A tryptophan, set in a helix and accompanied by two tyrosines and a second tryptophan, marks the aromatic site considered here on a LysM domain-containing protein from Candidatus Gottesmanbacteria. The binder is a helical minibinder of 65 residues. Every structure and binding outcome below is a prediction, with no measured affinity behind it.

Target: MTFEEQKPDEAKVELPATYTVLENDSLWKIAEKFYGSGYNWVSIVSANKIKNSDKIAVGQTLTIPKAEVIRPESEKVLSTSTQVEKTYTVVTGDYLWKIALKEYGDGYAWTKIANANNLKNPDLIYPGTILKLPN

Starting binder: SPERDERRRRLMLRTIRAMRRRYLRAVAANPGGDPEKREDVRELLAILLQIMREYREFVRRMRNR

Modelled complex:
């Protein structure tokens, strides 16, 4: 009995895996646990088809997919020269960092969005606002 | 390049400030509820703590050269 109880979190090293949401979990913390990077929460959202990141509940079972680790400090900038100027319609619960992570894979790209849209107060974006997403 | 590193440092600070404001606003938006039970509040706090760690590590690397 005692041999199998030495390691309390064995699921963090082998992917894909399943994980049952605990009290005070977040997608960010769960991603940190399994990928070593909270930025991979977008991978969990995609694999579980979560429409709204605030819809996970204690006891919910999540699929943790095998995915490449997302690290914004790497030299892997996700901007490309082939990207046509896109637009994004703001929805409830959005903020620029979240939009930037979702659309560019890099939350720090939020300032590109703010600058391209001449946002004087980037903390205040409203649902229905159409934002330019620059290359 | 040293110029790019300083721009990155300032970007990280701006990001921390923006996320802290967003976190505090989210906590204040539902005063009758328990903000610790809300996924959006927990997500914002986790993100804020992570980008603060990234900032500290970035500054340490710049100083240890």
């Amino acid at each position: 009995m005692t041999f199998e109880e030495q390691k309390p979190d064995e699921a963090k090293v082998e992917l894909p895996a399943t994980y049952t949401v605990l009290e005070n979990d977040s997608l960010w913390k769960i991603a940190e646990k399994f990928y070593g990077s909270g930025y991979n929460w977008v991978s969990i959202v995609s694999a579980n088809k979560i429409k709204n990141s605030d819809k996970i509940a204690v006891g919910q079972t999540l699929t943790i997919p095998k995915a490449e680790v997302i690290r914004p400090e790497s030299e892997k900038v996700l901007s490309t020269s082939t990207q046509v100027e896109k637009t994004y319609t703001v929805v409830t619960g959005d903020y620029l960092w979240k939009i930037a992570l979702k659309e560019y894979g890099d939350g720090y790209a939020w300032t590109k969005i703010a600058n391209a849209n001449n946002l004087k107060n980037p903390d205040l974006i409203y649902p229905g606002t159409i934002l330019k997403l620059p290359n | 390049s040293p110029e790019r590193d300083e721009r990155r440092r300032r970007l990280m600070l701006r990001t921390i400030r923006a996320m802290r404001r967003r976190y505090l606003r989210a906590v204040a938006a539902n005063p009758g509820g328990d903000p610790e039970k809300r996924e959006d509040v927990r997500e914002l706090l986790a993100i804020l703590l992570q980008i603060m760690r990234e900032y500290r590590e970035f500054v340490r690397r710049m100083r240890n050269r």

That tryptophan is the target's W110, and its companions are Y95, W97 and Y108, with D123 in a nearby loop. Each trial mutates the reference, meaning the best design so far, which at first is the starting binder.

Trial 1 makes L13→V and T15→Q in the binder's first helix, and predicted binding is greatly reduced. L13 has no lasting target contact, whereas T15 rests against the target's Y108 and W110 and hydrogen-bonds to W110. The variant cannot be placed reliably on the target. Glutamine may be too long for the space threonine fills, though the two mutations are not separated.

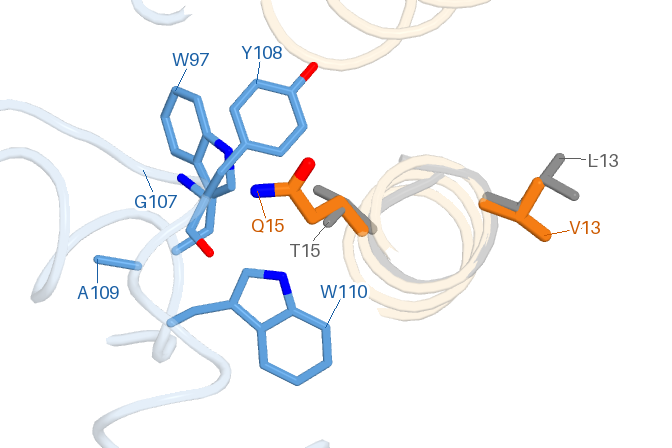
T15→Q and L13→V are shown with target W97, Y108 and W110, with old side chains gray, new ones orange and target residues blue. Here and below, any dashes link polar atoms that lie close in one sampled model; a bond that most other predictions lack is treated as absent in the text.

Trial 2, A18→H with R22→I, scores far above the reference. A18 only grazes the target's W110 and D123; histidine lies against W110 and hydrogen-bonds to D123. Isoleucine keeps position 22 on target Y95, offering the ring a compact nonpolar surface. The binder also shifts, bringing its I51 onto target W97. Either mutation could supply the gain, and both pass into the new reference.

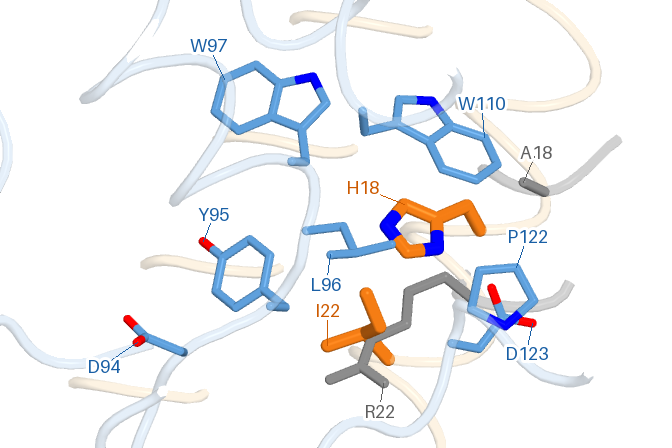
A18→H and R22→I are shown with target Y95, W110 and D123.

In trial 3, L11→P and Q50→W have a strongly negative predicted effect. Proline gives up the leucine's contacts with target Y108 and T111, while the new tryptophan, at a previously idle position, merely brushes Y108. The binder adopts a different pose. Proline lacks a backbone amide hydrogen, so it may also distort the first helix.

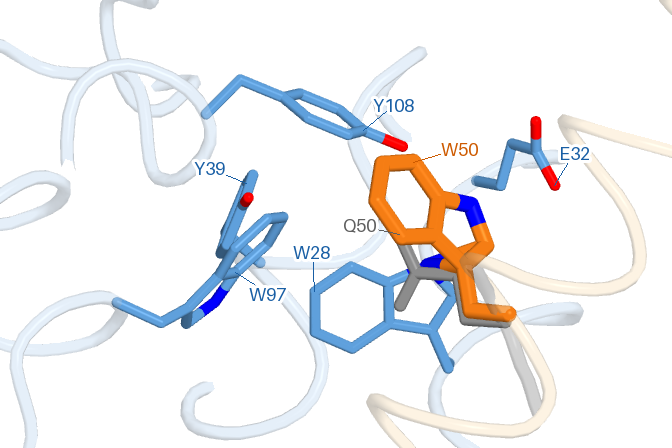
Q50→W is shown with target W97 and Y108.

Trial 4 introduces E39→A and E43→K, leaving predicted binding essentially unchanged. Although the pose shifts, neither of these second-helix positions holds the target steadily in the reference or the variant, which probably explains the tolerance of altered charge. The reference stays.

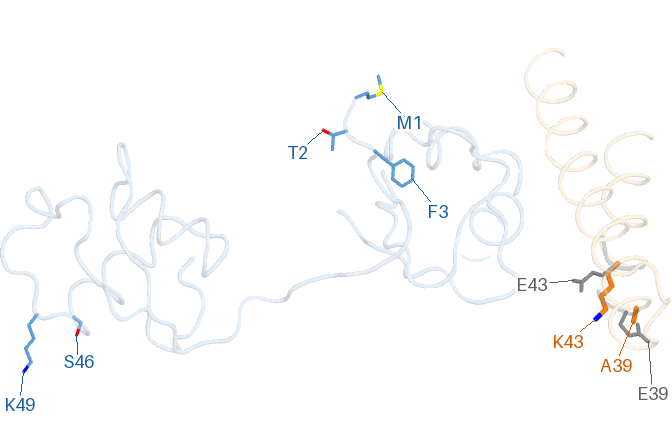
E39→A and E43→K are shown with target F3, S46 and K49.

With R25→K and I47→R, trial 5 scores far below the reference. R25 lies against target L124, but lysine only skims that loop. Arginine at 47 still meets target W97 in a shifted pose, placing a charge where isoleucine offers only hydrocarbon. Either change could be costly.

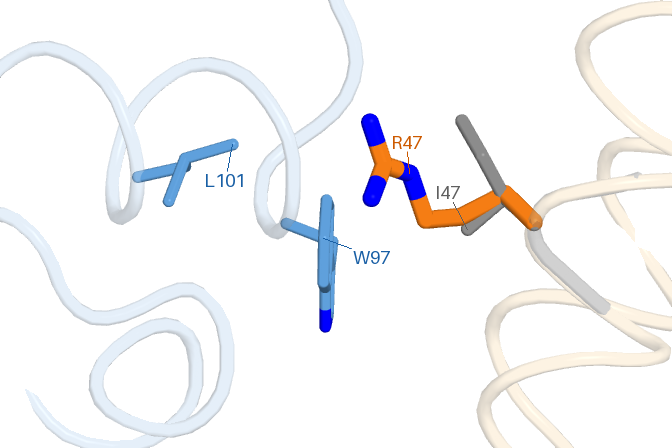
I47→R is shown with target W97 and L101.

Trial 6 pairs T15→N with D40→M, and predicted binding is sharply reduced. No dependable pose emerges. Since the binder's D40 has no stable partner, suspicion falls on asparagine, whose amide may not reproduce the fit of threonine's hydroxyl at target W110.

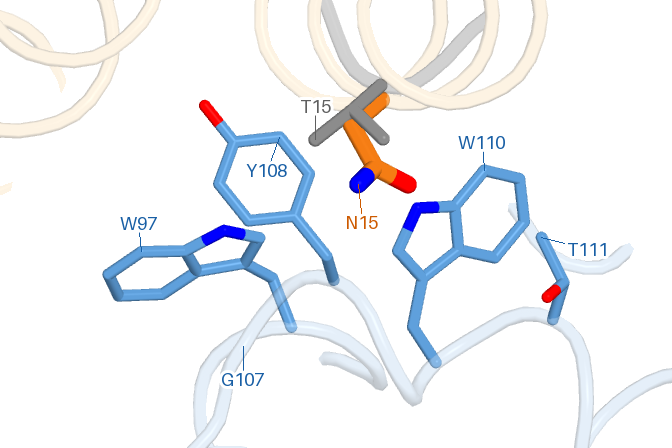
T15→N is shown with target W97, Y108 and W110.

Trial 7, R21→K with E43→F, scores about level with the reference. Lysine preserves the salt bridge to target D123, as a positive side chain can. The pose shifts, F43 meets target S26, L27, W28 and W41, and the binder's H18 and R42 gain hydrogen bonds to the target backbone. The contacts do not explain why these additions bring no benefit. Neither mutation is kept.

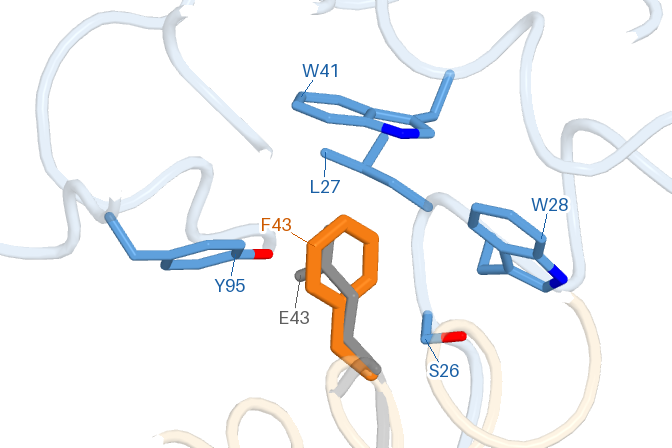
E43→F is shown with target S26, L27, W28 and W41.

For T15→Q and Q50→D in trial 8, the predicted effect is strongly negative. The variant has no trustworthy pose, and the binder's Q50 has no regular contact to lose. Glutamine at 15 has now fared badly with two different partners, supporting the idea that space beside target Y108 and W110 is tight.

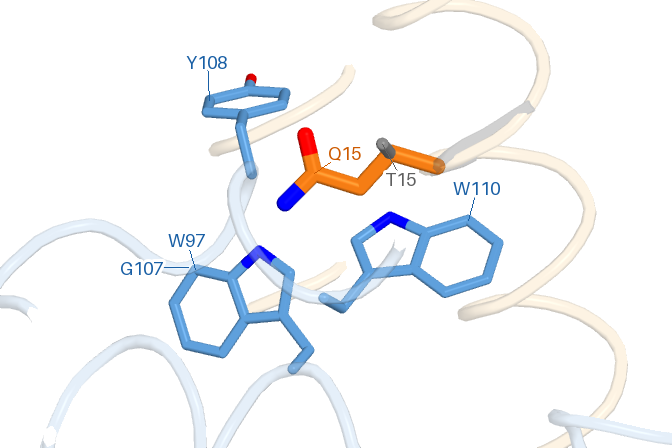
T15→Q is shown with target W97, Y108 and W110.

Trial 9 makes D40→S and I51→S and scores far below the reference. In the reference, D40 is idle while I51 leans on target W97 and Y108. The variant's placement is uncertain, but a small polar serine would probably leave those rings poorly covered.

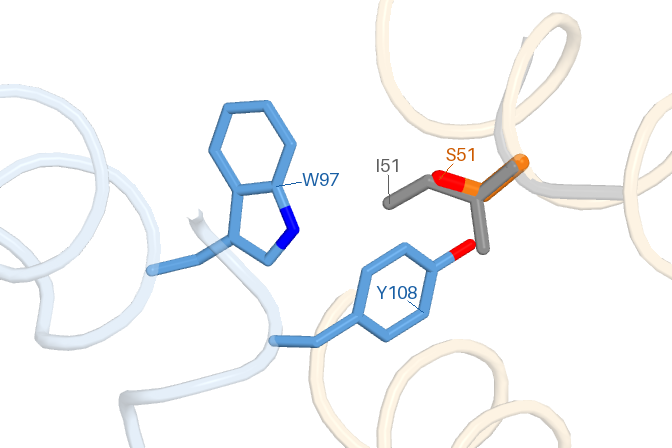
I51→S is shown with target W97 and Y108.

M19→K and I47→V, in trial 10, greatly reduce predicted binding. M19 spans target Y95 and W97, and I47 also presses on W97. Adding a charge while trimming a neighbor plausibly undoes this nonpolar cluster, although no reliable pose is available to show it.

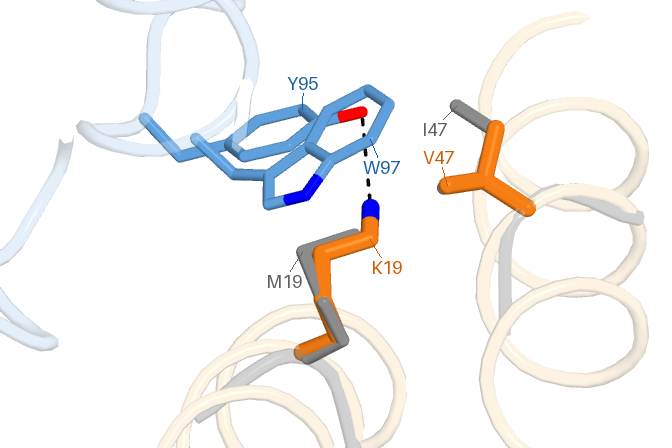
M19→K and I47→V are shown with target Y95 and W97.

Trial 11 combines H18→A and E54→L, with a large negative predicted effect. The new side chains cannot make the hydrogen bonds from H18 to target D123 or from E54 to target Y108, and the binder finds no convincing position. The starting design docks with alanine at 18, so losing E54 may well contribute.

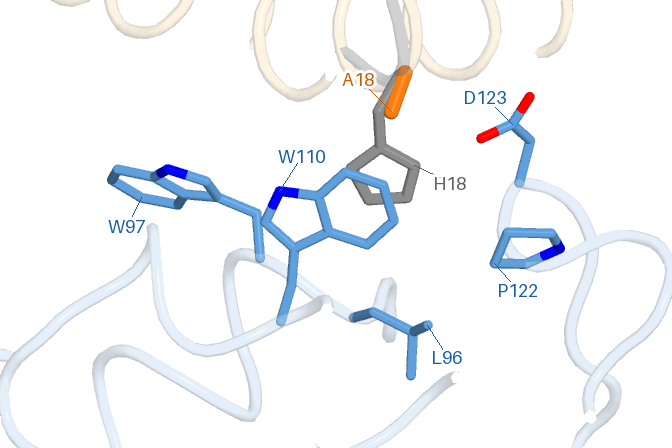
H18→A is shown with target W110, P122 and D123.

Trial 12 makes T15→S and H18→F, and predicted binding is improved. Serine keeps the hydrogen bond to target W110 and sits against W97 and Y108. Phenylalanine forfeits the hydrogen bond to target D123, but its larger ring nestles among L96, W110, P122 and D123, which may repay the loss. Elsewhere, the binder's R25 gains a salt bridge to D123, its I22 reaches that same residue, and its I47 reaches target Y95. Both mutations enter the reference, their separate shares unknown.

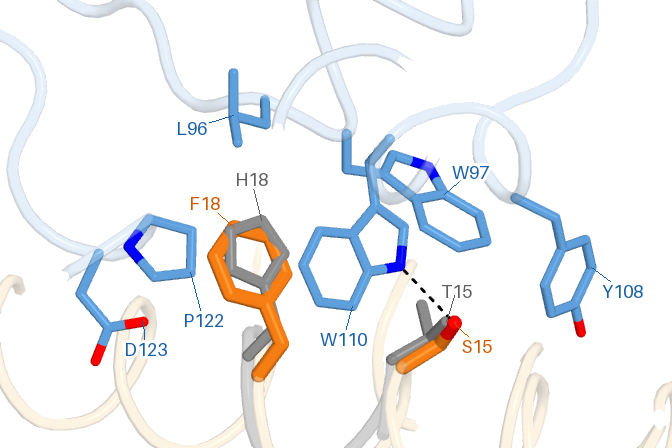
T15→S and H18→F are shown with target L96, W97, Y108, W110, P122 and D123.

In trial 13, F18→H and L44→P leave predicted binding about unchanged. Histidine hydrogen-bonds to target D123 and the W97 backbone, while proline retains little of leucine's contact with target Y95. The binder's R25 loses its salt bridge, but its E43 gains one with target K98 and a hydrogen bond to Y95. Gains and losses may cancel, and the reference stands.

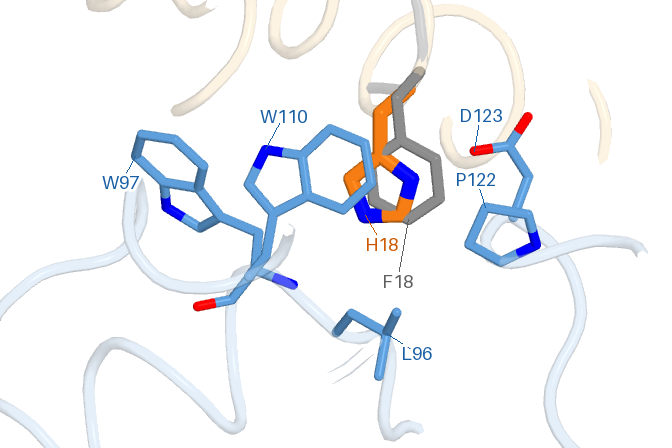
F18→H is shown with target W97, W110 and D123.

Trial 14, F18→A with I22→V, scores below the reference. In a shifted pose, alanine still touches target W110 but loses L96, P122 and D123. Valine retains target Y95 and D123, so the missing ring is the likelier cause.

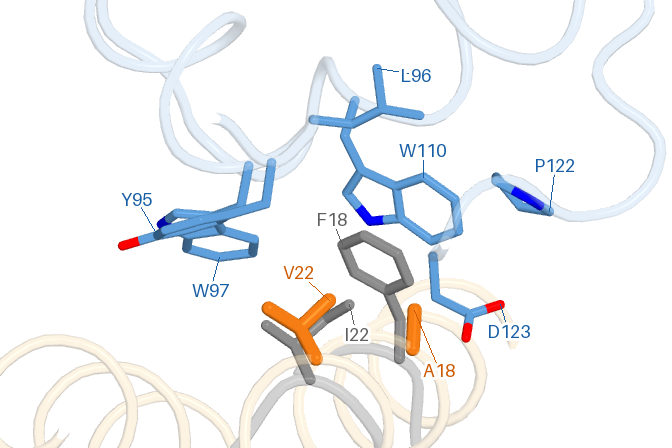
F18→A and I22→V are shown with target Y95, L96, W110, P122 and D123.

With R14→Q and F18→I in trial 15, the predicted effect is negative. Glutamine settles against target W110, which R14 only grazes. Isoleucine, however, misses target L96, and the binder's S15 loses contact with W97. A branched side chain seems to fill this space less well than a flat ring.

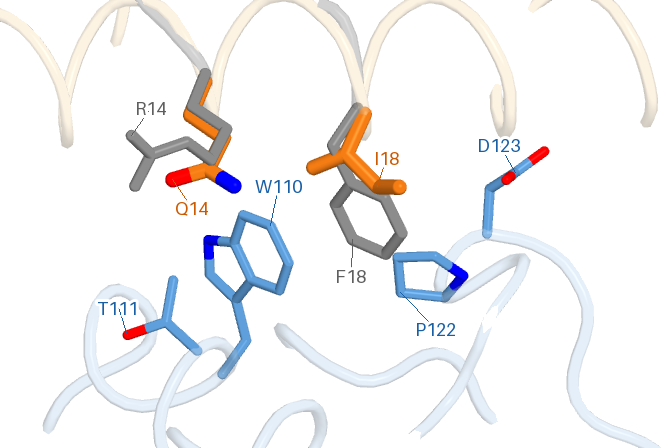
R14→Q and F18→I are shown with target W110, T111, P122 and D123.

Trial 16 introduces S15→Q and F18→R, and predicted binding is greatly reduced. The modelled placement is unreliable, as in every variant with glutamine at 15. Arginine may add to the harm by replacing the ring beside target L96 and W110 with a flexible, charged chain.

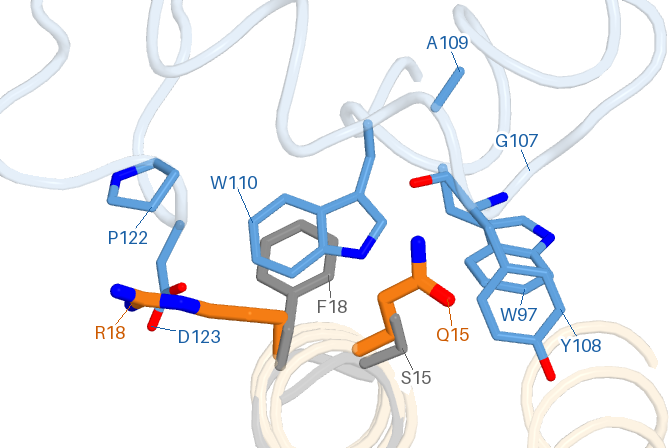
S15→Q and F18→R are shown with target Y108, W110, P122 and D123.

Trial 17 makes L44→I and I47→K, which reduce predicted binding. Position 44 stays on target Y95, but lysine at 47 only skims Y95, W97 and L101, where isoleucine sits against both rings. Together with trial 5, this suggests that a positive charge suits position 47 poorly.

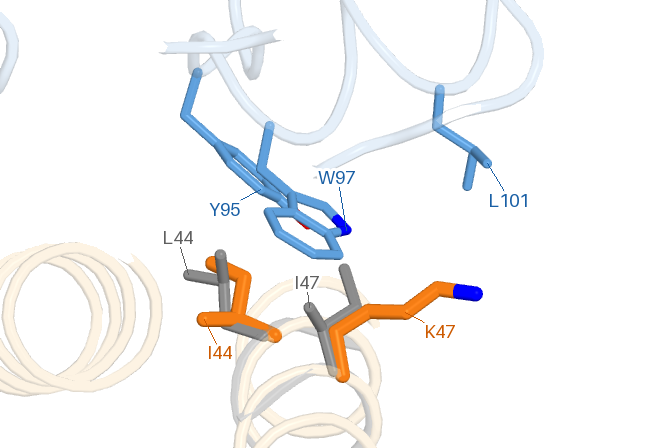
L44→I and I47→K are shown with target Y95, W97 and L101.

S15→D and F18→I put trial 18 far below the reference. No credible pose results. Isoleucine at 18 accompanies a milder loss in trial 15, which points to aspartate: it is short, but charged, and probably costly to bury among the target's W97, Y108 and W110.

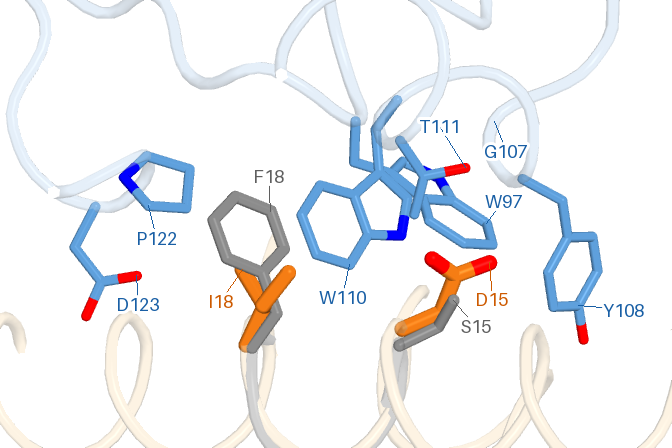
S15→D and F18→I are shown with target W97, Y108, W110 and P122.

Trial 19 pairs R21→K with I22→N, and the predicted effect is strongly negative. Lysine again keeps the salt bridge to target D123. Asparagine hardly reaches Y95 and D123, the isoleucine's target partners, and the binder's R25 loses its salt bridge, although its E43 gains a hydrogen bond to Y95. Since lysine at 21 is tolerated in trial 7, lost nonpolar contact at 22 is the likelier explanation.

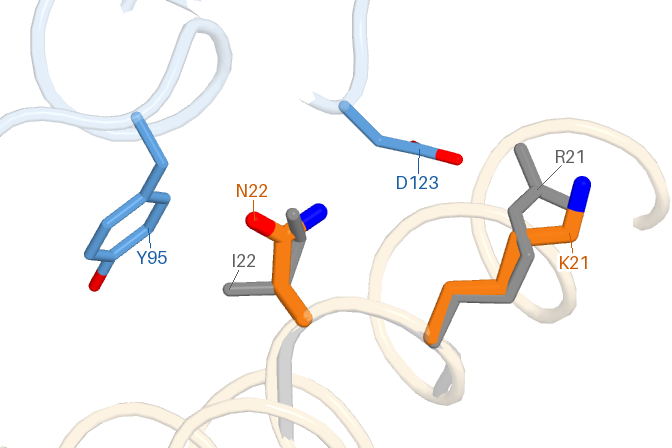
R21→K and I22→N are shown with target Y95 and D123.

The best design overall comes from trial 12. It differs from the start by T15→S, A18→F and R22→I, scores far above it, and has a confidently predicted interface.

Final binder: SPERDERRRRLMLRSIRFMRRIYLRAVAANPGGDPEKREDVRELLAILLQIMREYREFVRRMRNR

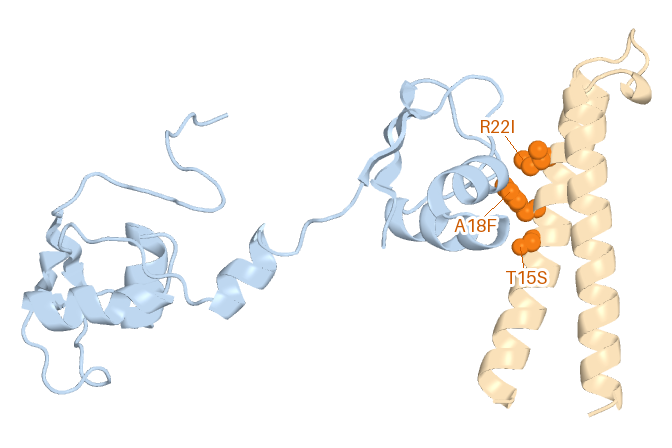
The final complex is shown with the target pale blue, the binder pale orange and side chains that differ from the start as orange spheres.

For this target, the predictions favor a small hydroxyl side chain, serine or threonine, at binder position 15 to hydrogen-bond with target W110. They favor a ring at 18 against the same tryptophan: phenylalanine in the best design, with histidine a plausible alternative. Around these, the binder's nonpolar L11, M12, M19, I22, L44, I47 and I51 cover the target's Y95, W97 and Y108. At the edges, positive side chains at binder positions 21 and 25 pair with target D123, with lysine apparently acceptable at 21, and the binder's E54 hydrogen-bonds to Y108. Binder positions 39 and 43 appear permissive.

Because the mutations come in pairs, what to avoid is inferred. The predictions disfavor amides or an acid at binder position 15, loss of the ring at 18, charged or small polar residues at 19, 22, 47 and 51, and proline at 11.